Engineer: The target is a single-strand binding protein family member from Synergistales: MEDLTLKEKLGVNEVRVSGYLHFLSGESIKENRCGRYFQCSLRRDFIDINGEPRHDYLLMRTYDPQIEETLCSLEDGAPIYIEGEARSSLGSGKMYILIKSVTPLS

The starting design is a 77-residue minibinder: GREEYLRIIEELKAALPQNESLFEIGLYKIRNGIITSAGDVLETVNDVEDDIPNPTPEQRALLERFKQEARELFAQQ

Here is the predicted structure of the unmutated complex.
């Protein structure tokens, strides 16, 4: 049965996305109330509604030193698959993907 | 406290008018007790800095000054 309670339905927050790892040109290691975090982005290429090629840069964050180590072992532009959550920065409301796992793609 | 957080964000907003909307969200959260830590204020400044890829020397100095002030407040909490 796929009957979920309202609480279970409201608990859904899953992001599965692939793209190219993009290291930020500025400072990647930062701090907030939760501690040290590493920030980067995921580049996704697509053709927009007007038929023009476009790039999305989806902001990503991790507080997990093992995920940081995995990301830092990769080259800028490396193809990756990300599982995570959609989150919002308390400081500004900007959206980011909180990374749960990184899978390098070939 | 809150008065220090408001001052930091208001001064940055006045100096960086193109980033006003992010600062106004931070101010709303401070006023309403949603932001309660200098670490949150530091995150506001970090988020704005990410939207300024090529800061002028004056903007860089300002951002660094207020980031340092927020860090010092956070270290005492």
């Amino acid at each position: 049965m796929e009957d979920l309670t309202l609480k279970e339905k409201l608990g859904v927050n899953e992001v599965r996305v692939s793209g190219y790892l993009h290291f930020l040109s500025g400072e990647s290691i930062k701090e907030n109330r939760c501690g040290r975090y590493f920030q980067c982005s995921l580049r996704r290429d697509f053709i927009d509604i007007n038929g023009e090629p476009r790039h999305d840069y989806l902001l990503m964050r991790t507080y997990d030193p093992q995920i940081e180590e995995t990301l830092c072992s990769l080259e800028d532009g490396a193809p990756i698959y990300i599982e995570g959550e959609a989150r919002s920065s308390l400081g500004s409301g900007k959206m980011y993907i909180l990374i749960k796992s990184v899978t390098p793609l070939s | 406290g809150r008065e220090e957080y408001l001052r930091i964000i208001e001064e940055l907003k006045a100096a960086l008018p193109q980033n006003e909307s992010l600062f106004e969200i931070g101010l709303y959260k401070i006023r309403n007790g949603i932001i309660t830590s200098a670490g949150d204020v530091l995150e506001t400044v970090n988020d704005v800095e990410d939207d300024i890829p090529n800061p002028t020397p004056e903007q860089r100095a300002l951002l660094e000054r207020f980031k340092q002030e927020a860090r010092e407040l956070f270290a005492q909490q």

What does the site offer?

Analyst: The target presents basic Lys30, Arg33, Arg61 and Lys94, acidic Glu27 and Glu31, and a loop running from Leu90 to Ser92. The binder meets them mainly with helix 3. All structures and outcomes here are predictions, with no affinity measurements behind them.

Engineer: Binder Leu22 in helix 2 touches target Lys94; in helix 3, Thr44 hydrogen-bonds to target Gly91, and Asn46 meets target Lys30 and Glu31. True or false: Leu22Ala, Thr44Phe and Asn46Glu together are predicted to cost binding.

Analyst: True, predicted binding falls, and the mutant has no reliable placement. Phenylalanine may crowd the target loop, but no mutation is isolated.

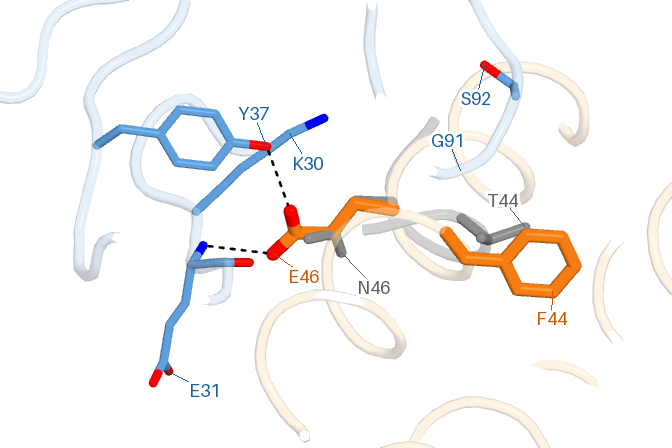
Asn46Glu and Thr44Phe near target Lys30, Glu31 and Gly91, with old side chains gray, new ones orange and target residues blue. Dashes in these pictures mark polar contacts in a single prediction; the text counts only contacts that most of the models share.

Engineer: Binder Leu42 in helix 3 rests against target Glu31. What is expected of Leu42Ala relative to the running best?

Analyst: Likely impaired binding, with an uncertain pose. Alanine is probably too short to preserve that packing.

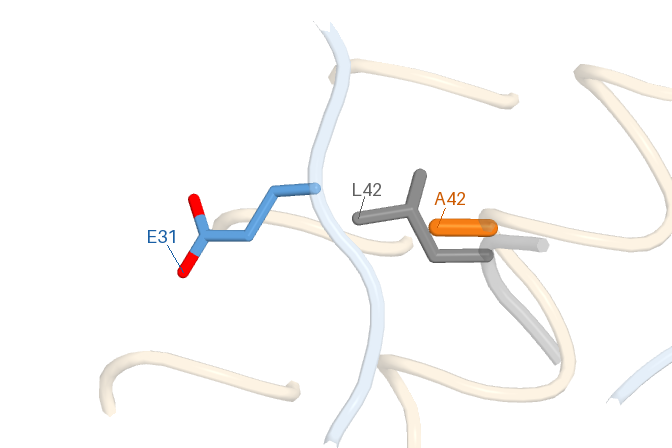
Leu42Ala beside target Glu31.

Engineer: Binder Asn46 touches target Lys30 and hydrogen-bonds to the target's Glu31 backbone. Is Asn46Tyr predicted to strengthen or weaken binding?

Analyst: Predicted to strengthen it greatly, making this the running best. Tyrosine gives up the hydrogen bond but still lies against target Lys30, whose long carbon chain may suit a broad ring. Elsewhere, binder Arg71 gains a salt bridge to target Glu27.

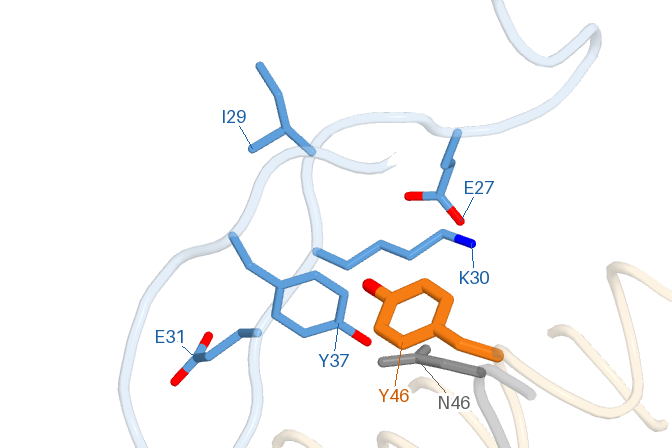
Asn46Tyr among target Lys30, Glu31 and Tyr37.

Engineer: Binder loop residue Ser37 touches target Arg33, while Glu43 in helix 3 pairs with target Arg61 and hydrogen-bonds to target Asn32 and Ser89. True or false: Ser37Ala with Glu43Gly would lower predicted binding.

Analyst: True, sharply, and no dependable pose emerges. Glycine removes the carboxylate and may loosen the helix, though the alanine could contribute.

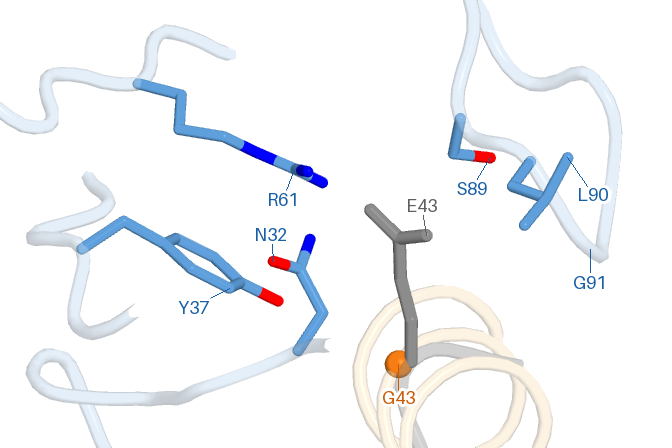
Glu43Gly facing target Asn32, Arg61 and Ser89.

Engineer: In helix 3, binder Leu42 contacts target Glu31, and Glu49 sits near the similarly charged target Glu27. Give the expected outcome of Leu42Met with Glu49Asp.

Analyst: Likely much impaired. Both changes look conservative, and without a trustworthy pose the contacts cannot explain the drop.

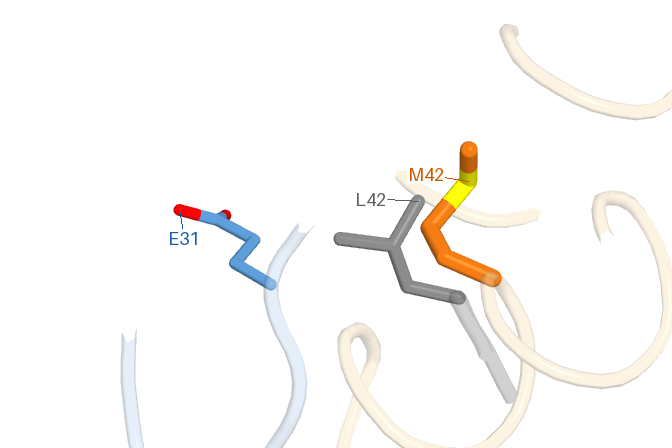
Leu42Met next to target Glu31.

Engineer: Binder Tyr46 leans on target Lys30; its neighbor Asp47 hydrogen-bonds to target Ser89, Ser92 and Lys94. Does Tyr46Ala with Asp47Thr strengthen or weaken modelled binding?

Analyst: It weakens it greatly in the prediction, leaving the placement unresolved. Losing the ring and disturbing the polar network could both matter.

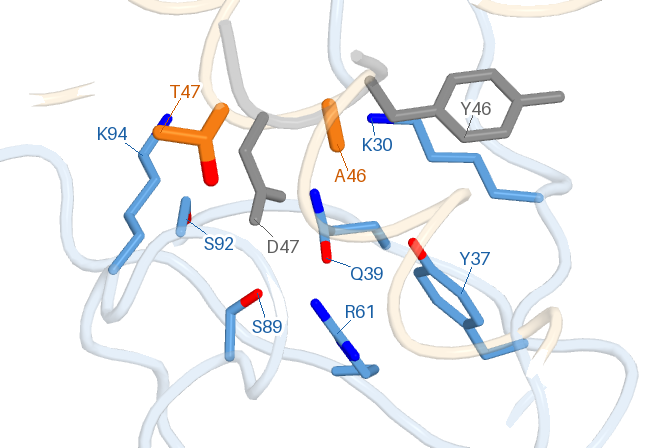
Asp47Thr and Tyr46Ala, overlaid on the earlier pose, near target Lys30, Ser89 and Ser92.

Engineer: Binder Lys29 in helix 2 hydrogen-bonds to the target's Leu90 backbone, Tyr46 meets target Lys30, and Phe74 in helix 4 covers target Glu31 through Arg33. True or false: Lys29Tyr, Tyr46Ser and Phe74Arg would cost predicted binding.

Analyst: True, some is lost. Binder Tyr29 touches target Leu90 without the hydrogen bond, and Ser46 only grazes target Lys30 and Tyr37. A salt bridge from Arg74 to target Glu31 apparently cannot compensate.

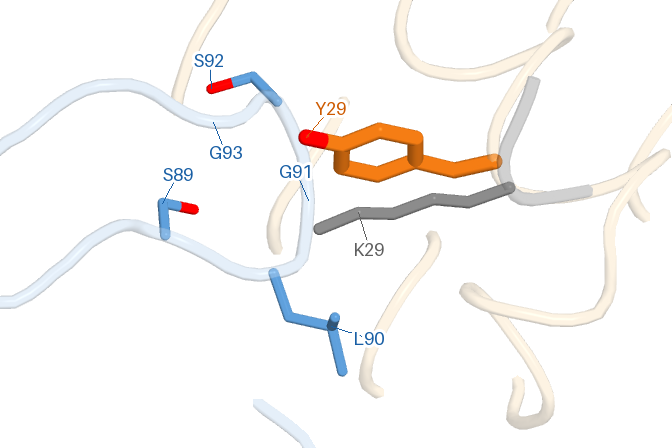
Lys29Tyr by target Leu90, Gly91 and Ser92.

Engineer: Binder Ile25 in helix 2 touches target Ser92 and Gly93, Glu49 lies near target Glu27, and Ala70 in helix 4 has no lasting contact. What is expected of Ile25Lys, Glu49Gln and Ala70Leu?

Analyst: Likely improved, and all three carry forward. Binder Gln49 hydrogen-bonds to target Glu27, while Lys25 and Leu70 make no persistent contact. Replacing repulsion with a hydrogen bond plausibly helps, but that change is not isolated.

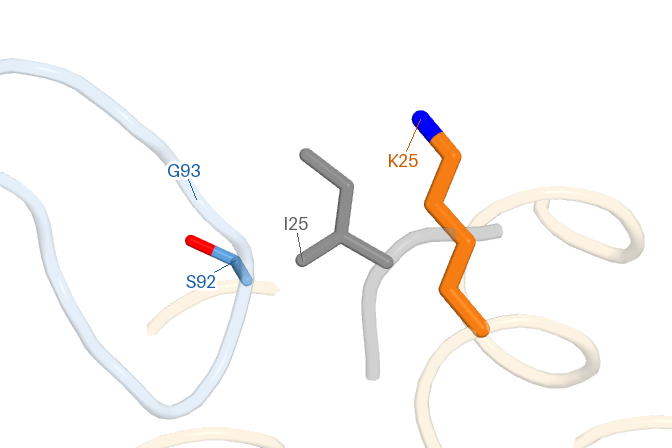
Ile25Lys near target Ser92 and Gly93.

Engineer: Binder loop residue Ile34 brushes target Leu90, and Glu43 engages target Asn32, Arg61 and Ser89. Is Ile34Val with Glu43Asn predicted to strengthen or weaken binding?

Analyst: Predicted to weaken it severely, with no settled pose. Asparagine is shorter and neutral, so a lost salt bridge is one possible cause.

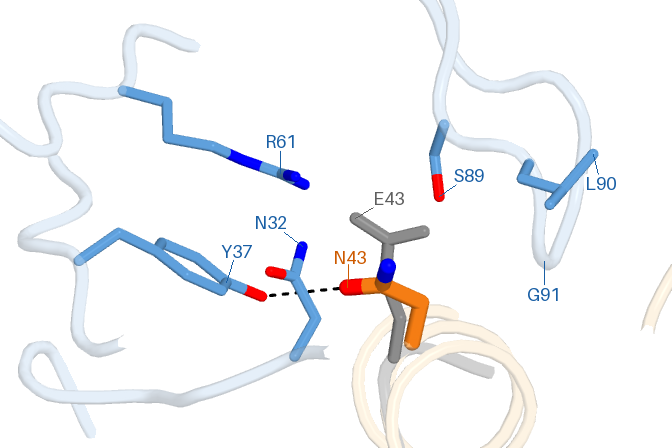
Glu43Asn among target Asn32, Arg61 and Ser89.

Engineer: Binder Ser37 and Phe74 both now touch target Arg33. True or false: Ser37Lys with Phe74Met would reduce computed binding.

Analyst: False; computed binding rises, and this becomes the running best. Binder Met74 settles against target Glu31, and Lys37 against target Arg33 despite their like charges. Flexible side chains may fit better here, though neither earns separate credit.

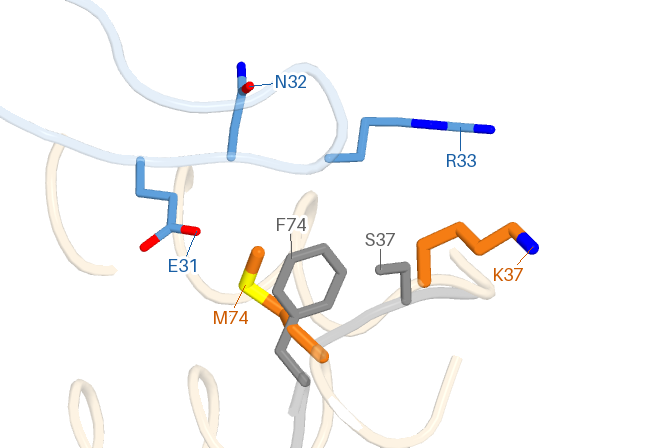
Phe74Met and Ser37Lys around target Glu31, Asn32 and Arg33.

Engineer: Binder Tyr46 still rests on target Lys30. Report the expected outcome of Tyr46Glu.

Analyst: Likely impaired. Glutamate touches that lysine but forms no salt bridge, suggesting that aromatic surface serves this position better than opposite charge.

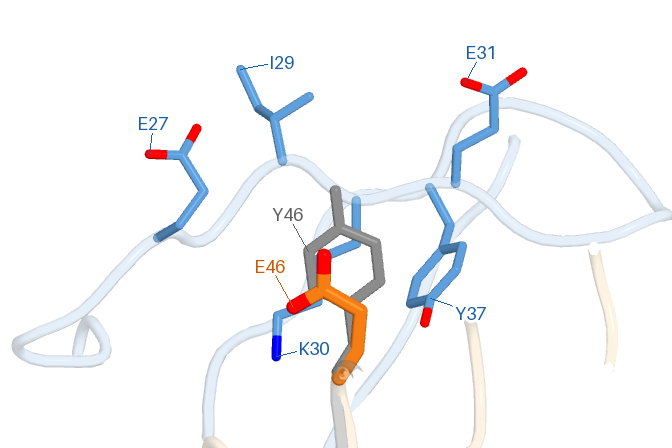
Tyr46Glu near target Glu27, Lys30 and Glu31.

Engineer: Binder Ala15 in helix 1 has no stable contact, and Leu22 now touches target Ser92. Is Ala15Gly with Leu22Lys predicted to strengthen or weaken binding?

Analyst: Neither; predicted binding stays about the same, and the running best stands. Neither new residue holds onto the target, so the leucine contact seems dispensable.

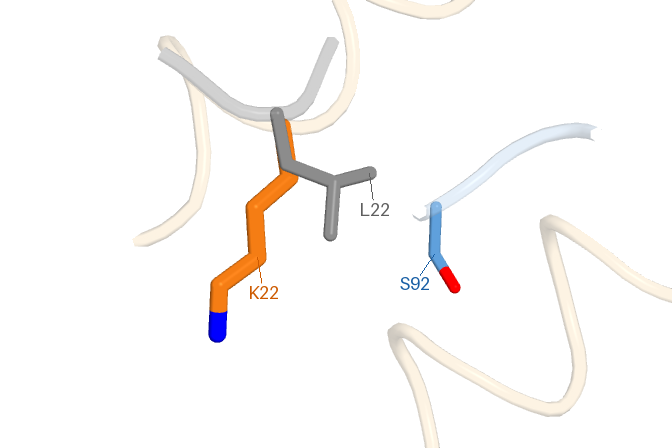
Leu22Lys beside target Ser92.

Engineer: Binder Ala15 and loop residue Gln18 both lack regular target contacts. True or false: Ala15Gly with Gln18Glu would cost predicted binding.

Analyst: False; it gains predicted binding, and both are kept. Neither engages the target, although binder Ile34 now nestles against target Leu90. The effect may be indirect; the contacts do not settle it.

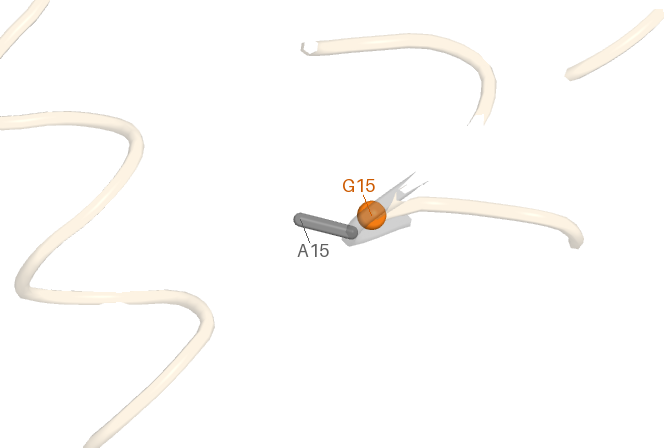
Ala15Gly, with no target residue close enough to draw.

Engineer: Binder Leu22 contacts target Ser92, and Lys37 contacts target Arg33. What is expected of Leu22Asn with Lys37Glu?

Analyst: Likely much impaired. Both new residues keep those partners, while binder Ile34 loses its packing against target Leu90. Removing a like-charge pairing ought to help, so the contacts explain this large drop poorly.

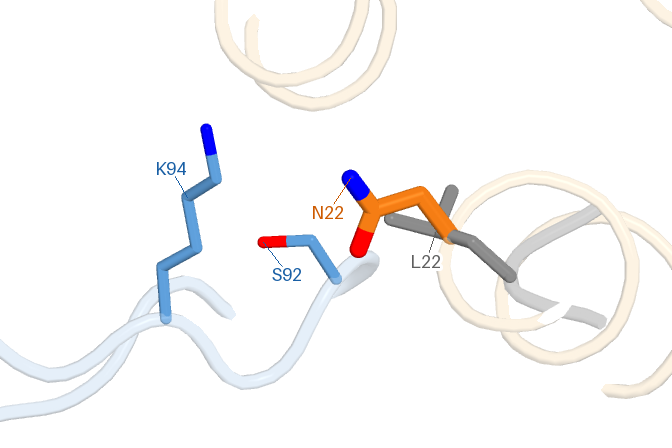
Leu22Asn near target Ser92 and Lys94.

Engineer: In helix 3, binder Gly39 skims target Asn32 and Arg33, while Asp40 salt-bridges to that arginine and touches target Leu90. Is Gly39Trp with Asp40Tyr predicted to strengthen or weaken binding?

Analyst: Predicted to weaken it greatly, without a credible pose. Two large rings may crowd the interface, and tyrosine lacks aspartate's charge.

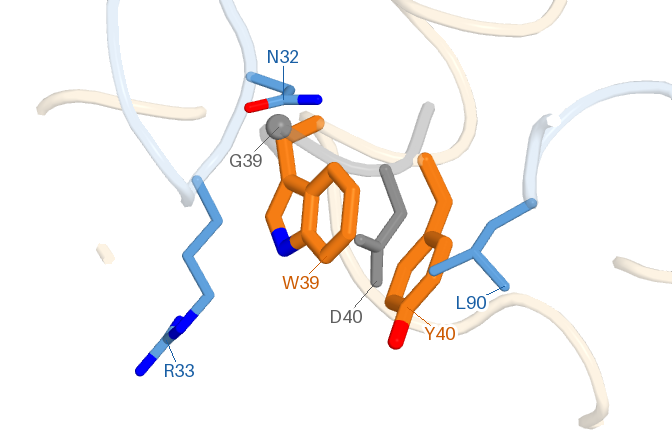
Gly39Trp and Asp40Tyr by target Asn32, Arg33 and Leu90.

Engineer: Binder Glu43 pairs with target Arg61, and Tyr46 lies along target Lys30. True or false: Glu43Leu with Tyr46Asn would lower modelled binding.

Analyst: True, steeply, and the placement is uncertain. Asparagine already fared far worse than tyrosine here, and losing the carboxylate probably adds to that.

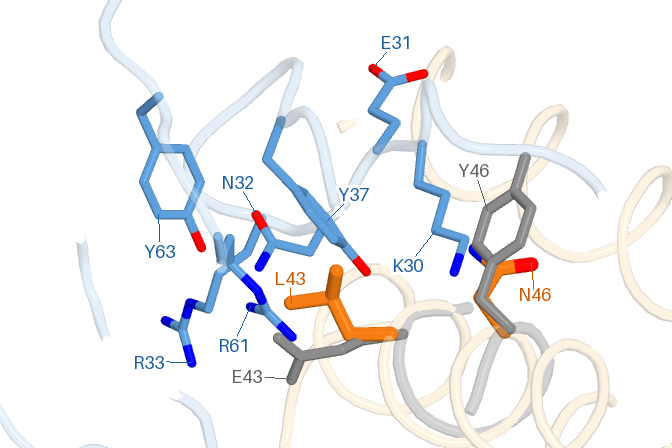
Glu43Leu and Tyr46Asn, overlaid on the earlier pose, near target Lys30, Asn32 and Arg61.

Engineer: Binder Lys29 hydrogen-bonds to the target backbone at Leu90 and Gly91, Gly39 skims target Asn32 and Arg33, and Glu43 pairs with target Arg61. Give the expected outcome of Lys29Arg, Gly39Leu and Glu43His.

Analyst: Likely severely impaired, with no reliable arrangement. Added bulk and a missing negative charge are plausible causes that cannot be separated.

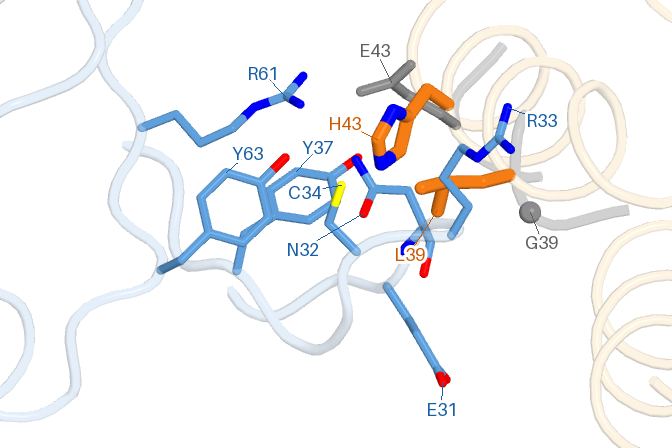
Glu43His and Gly39Leu, overlaid on the earlier pose, near target Asn32, Arg33 and Arg61.

Engineer: Binder Leu22 touches target Ser92, and Asp50 in helix 3 salt-bridges to target Lys30. Is Leu22Tyr with Asp50Phe predicted to strengthen or weaken binding?

Analyst: Predicted to weaken it sharply, leaving the pose in doubt. Phenylalanine cannot keep the salt bridge, though the tyrosine may also interfere.

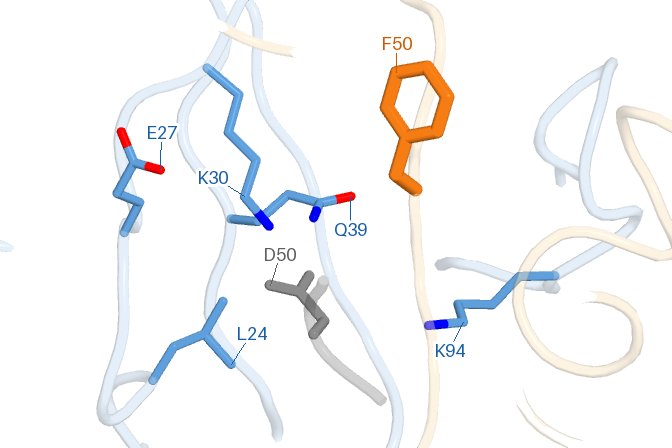
Asp50Phe, overlaid on the earlier pose, near target Lys30, Gln39 and Lys94.

Engineer: Which design is best overall?

Analyst: The one carrying Ala15Gly, Gln18Glu, Ile25Lys, Ser37Lys, Asn46Tyr, Glu49Gln, Ala70Leu and Phe74Met, with a confidently modelled interface and far better predicted binding than the start: GREEYLRIIEELKAGLPENESLFEKGLYKIRNGIITKAGDVLETVYDVQDDIPNPTPEQRALLERFKQELRELMAQQ

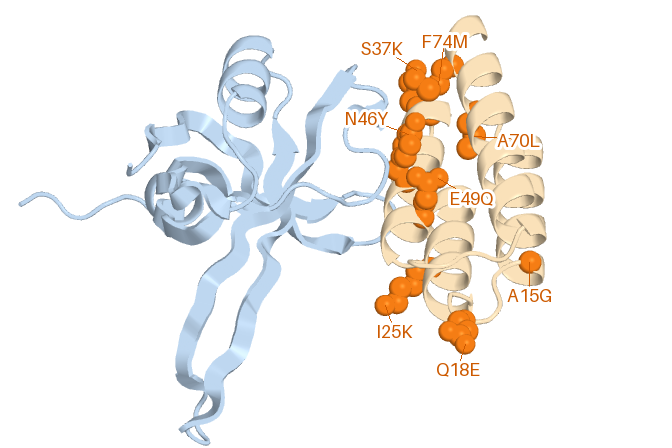
The final complex, with the target pale blue, the binder pale orange and side chains that differ from the start as orange spheres.

Engineer: What does this target want from a binder?

Analyst: The predictions favor an acidic helix 3, with binder Asp40, Glu43, Asp50 and Asp51 facing target Arg33, Arg61, Lys30 and Lys94, respectively, and binder Asp47 hydrogen-bonding to target Ser89 and Ser92. Single mutations give the clearest support to two packing residues: Tyr46 against target Lys30 and Leu42 against target Glu31.

Around that core, the favored design has neutral Gln49 beside target Glu27, flexible Lys37 and Met74, and Lys29, Ile34 and Ile35 holding the target loop at Leu90, though their individual contributions are unknown.

The predictions argue against shortening binder Leu42 to alanine or giving up the Tyr46 ring. From combined mutations only, they also discourage removing the acids that engage the target, especially Glu43, or putting bulky side chains at binder positions 39 and 44.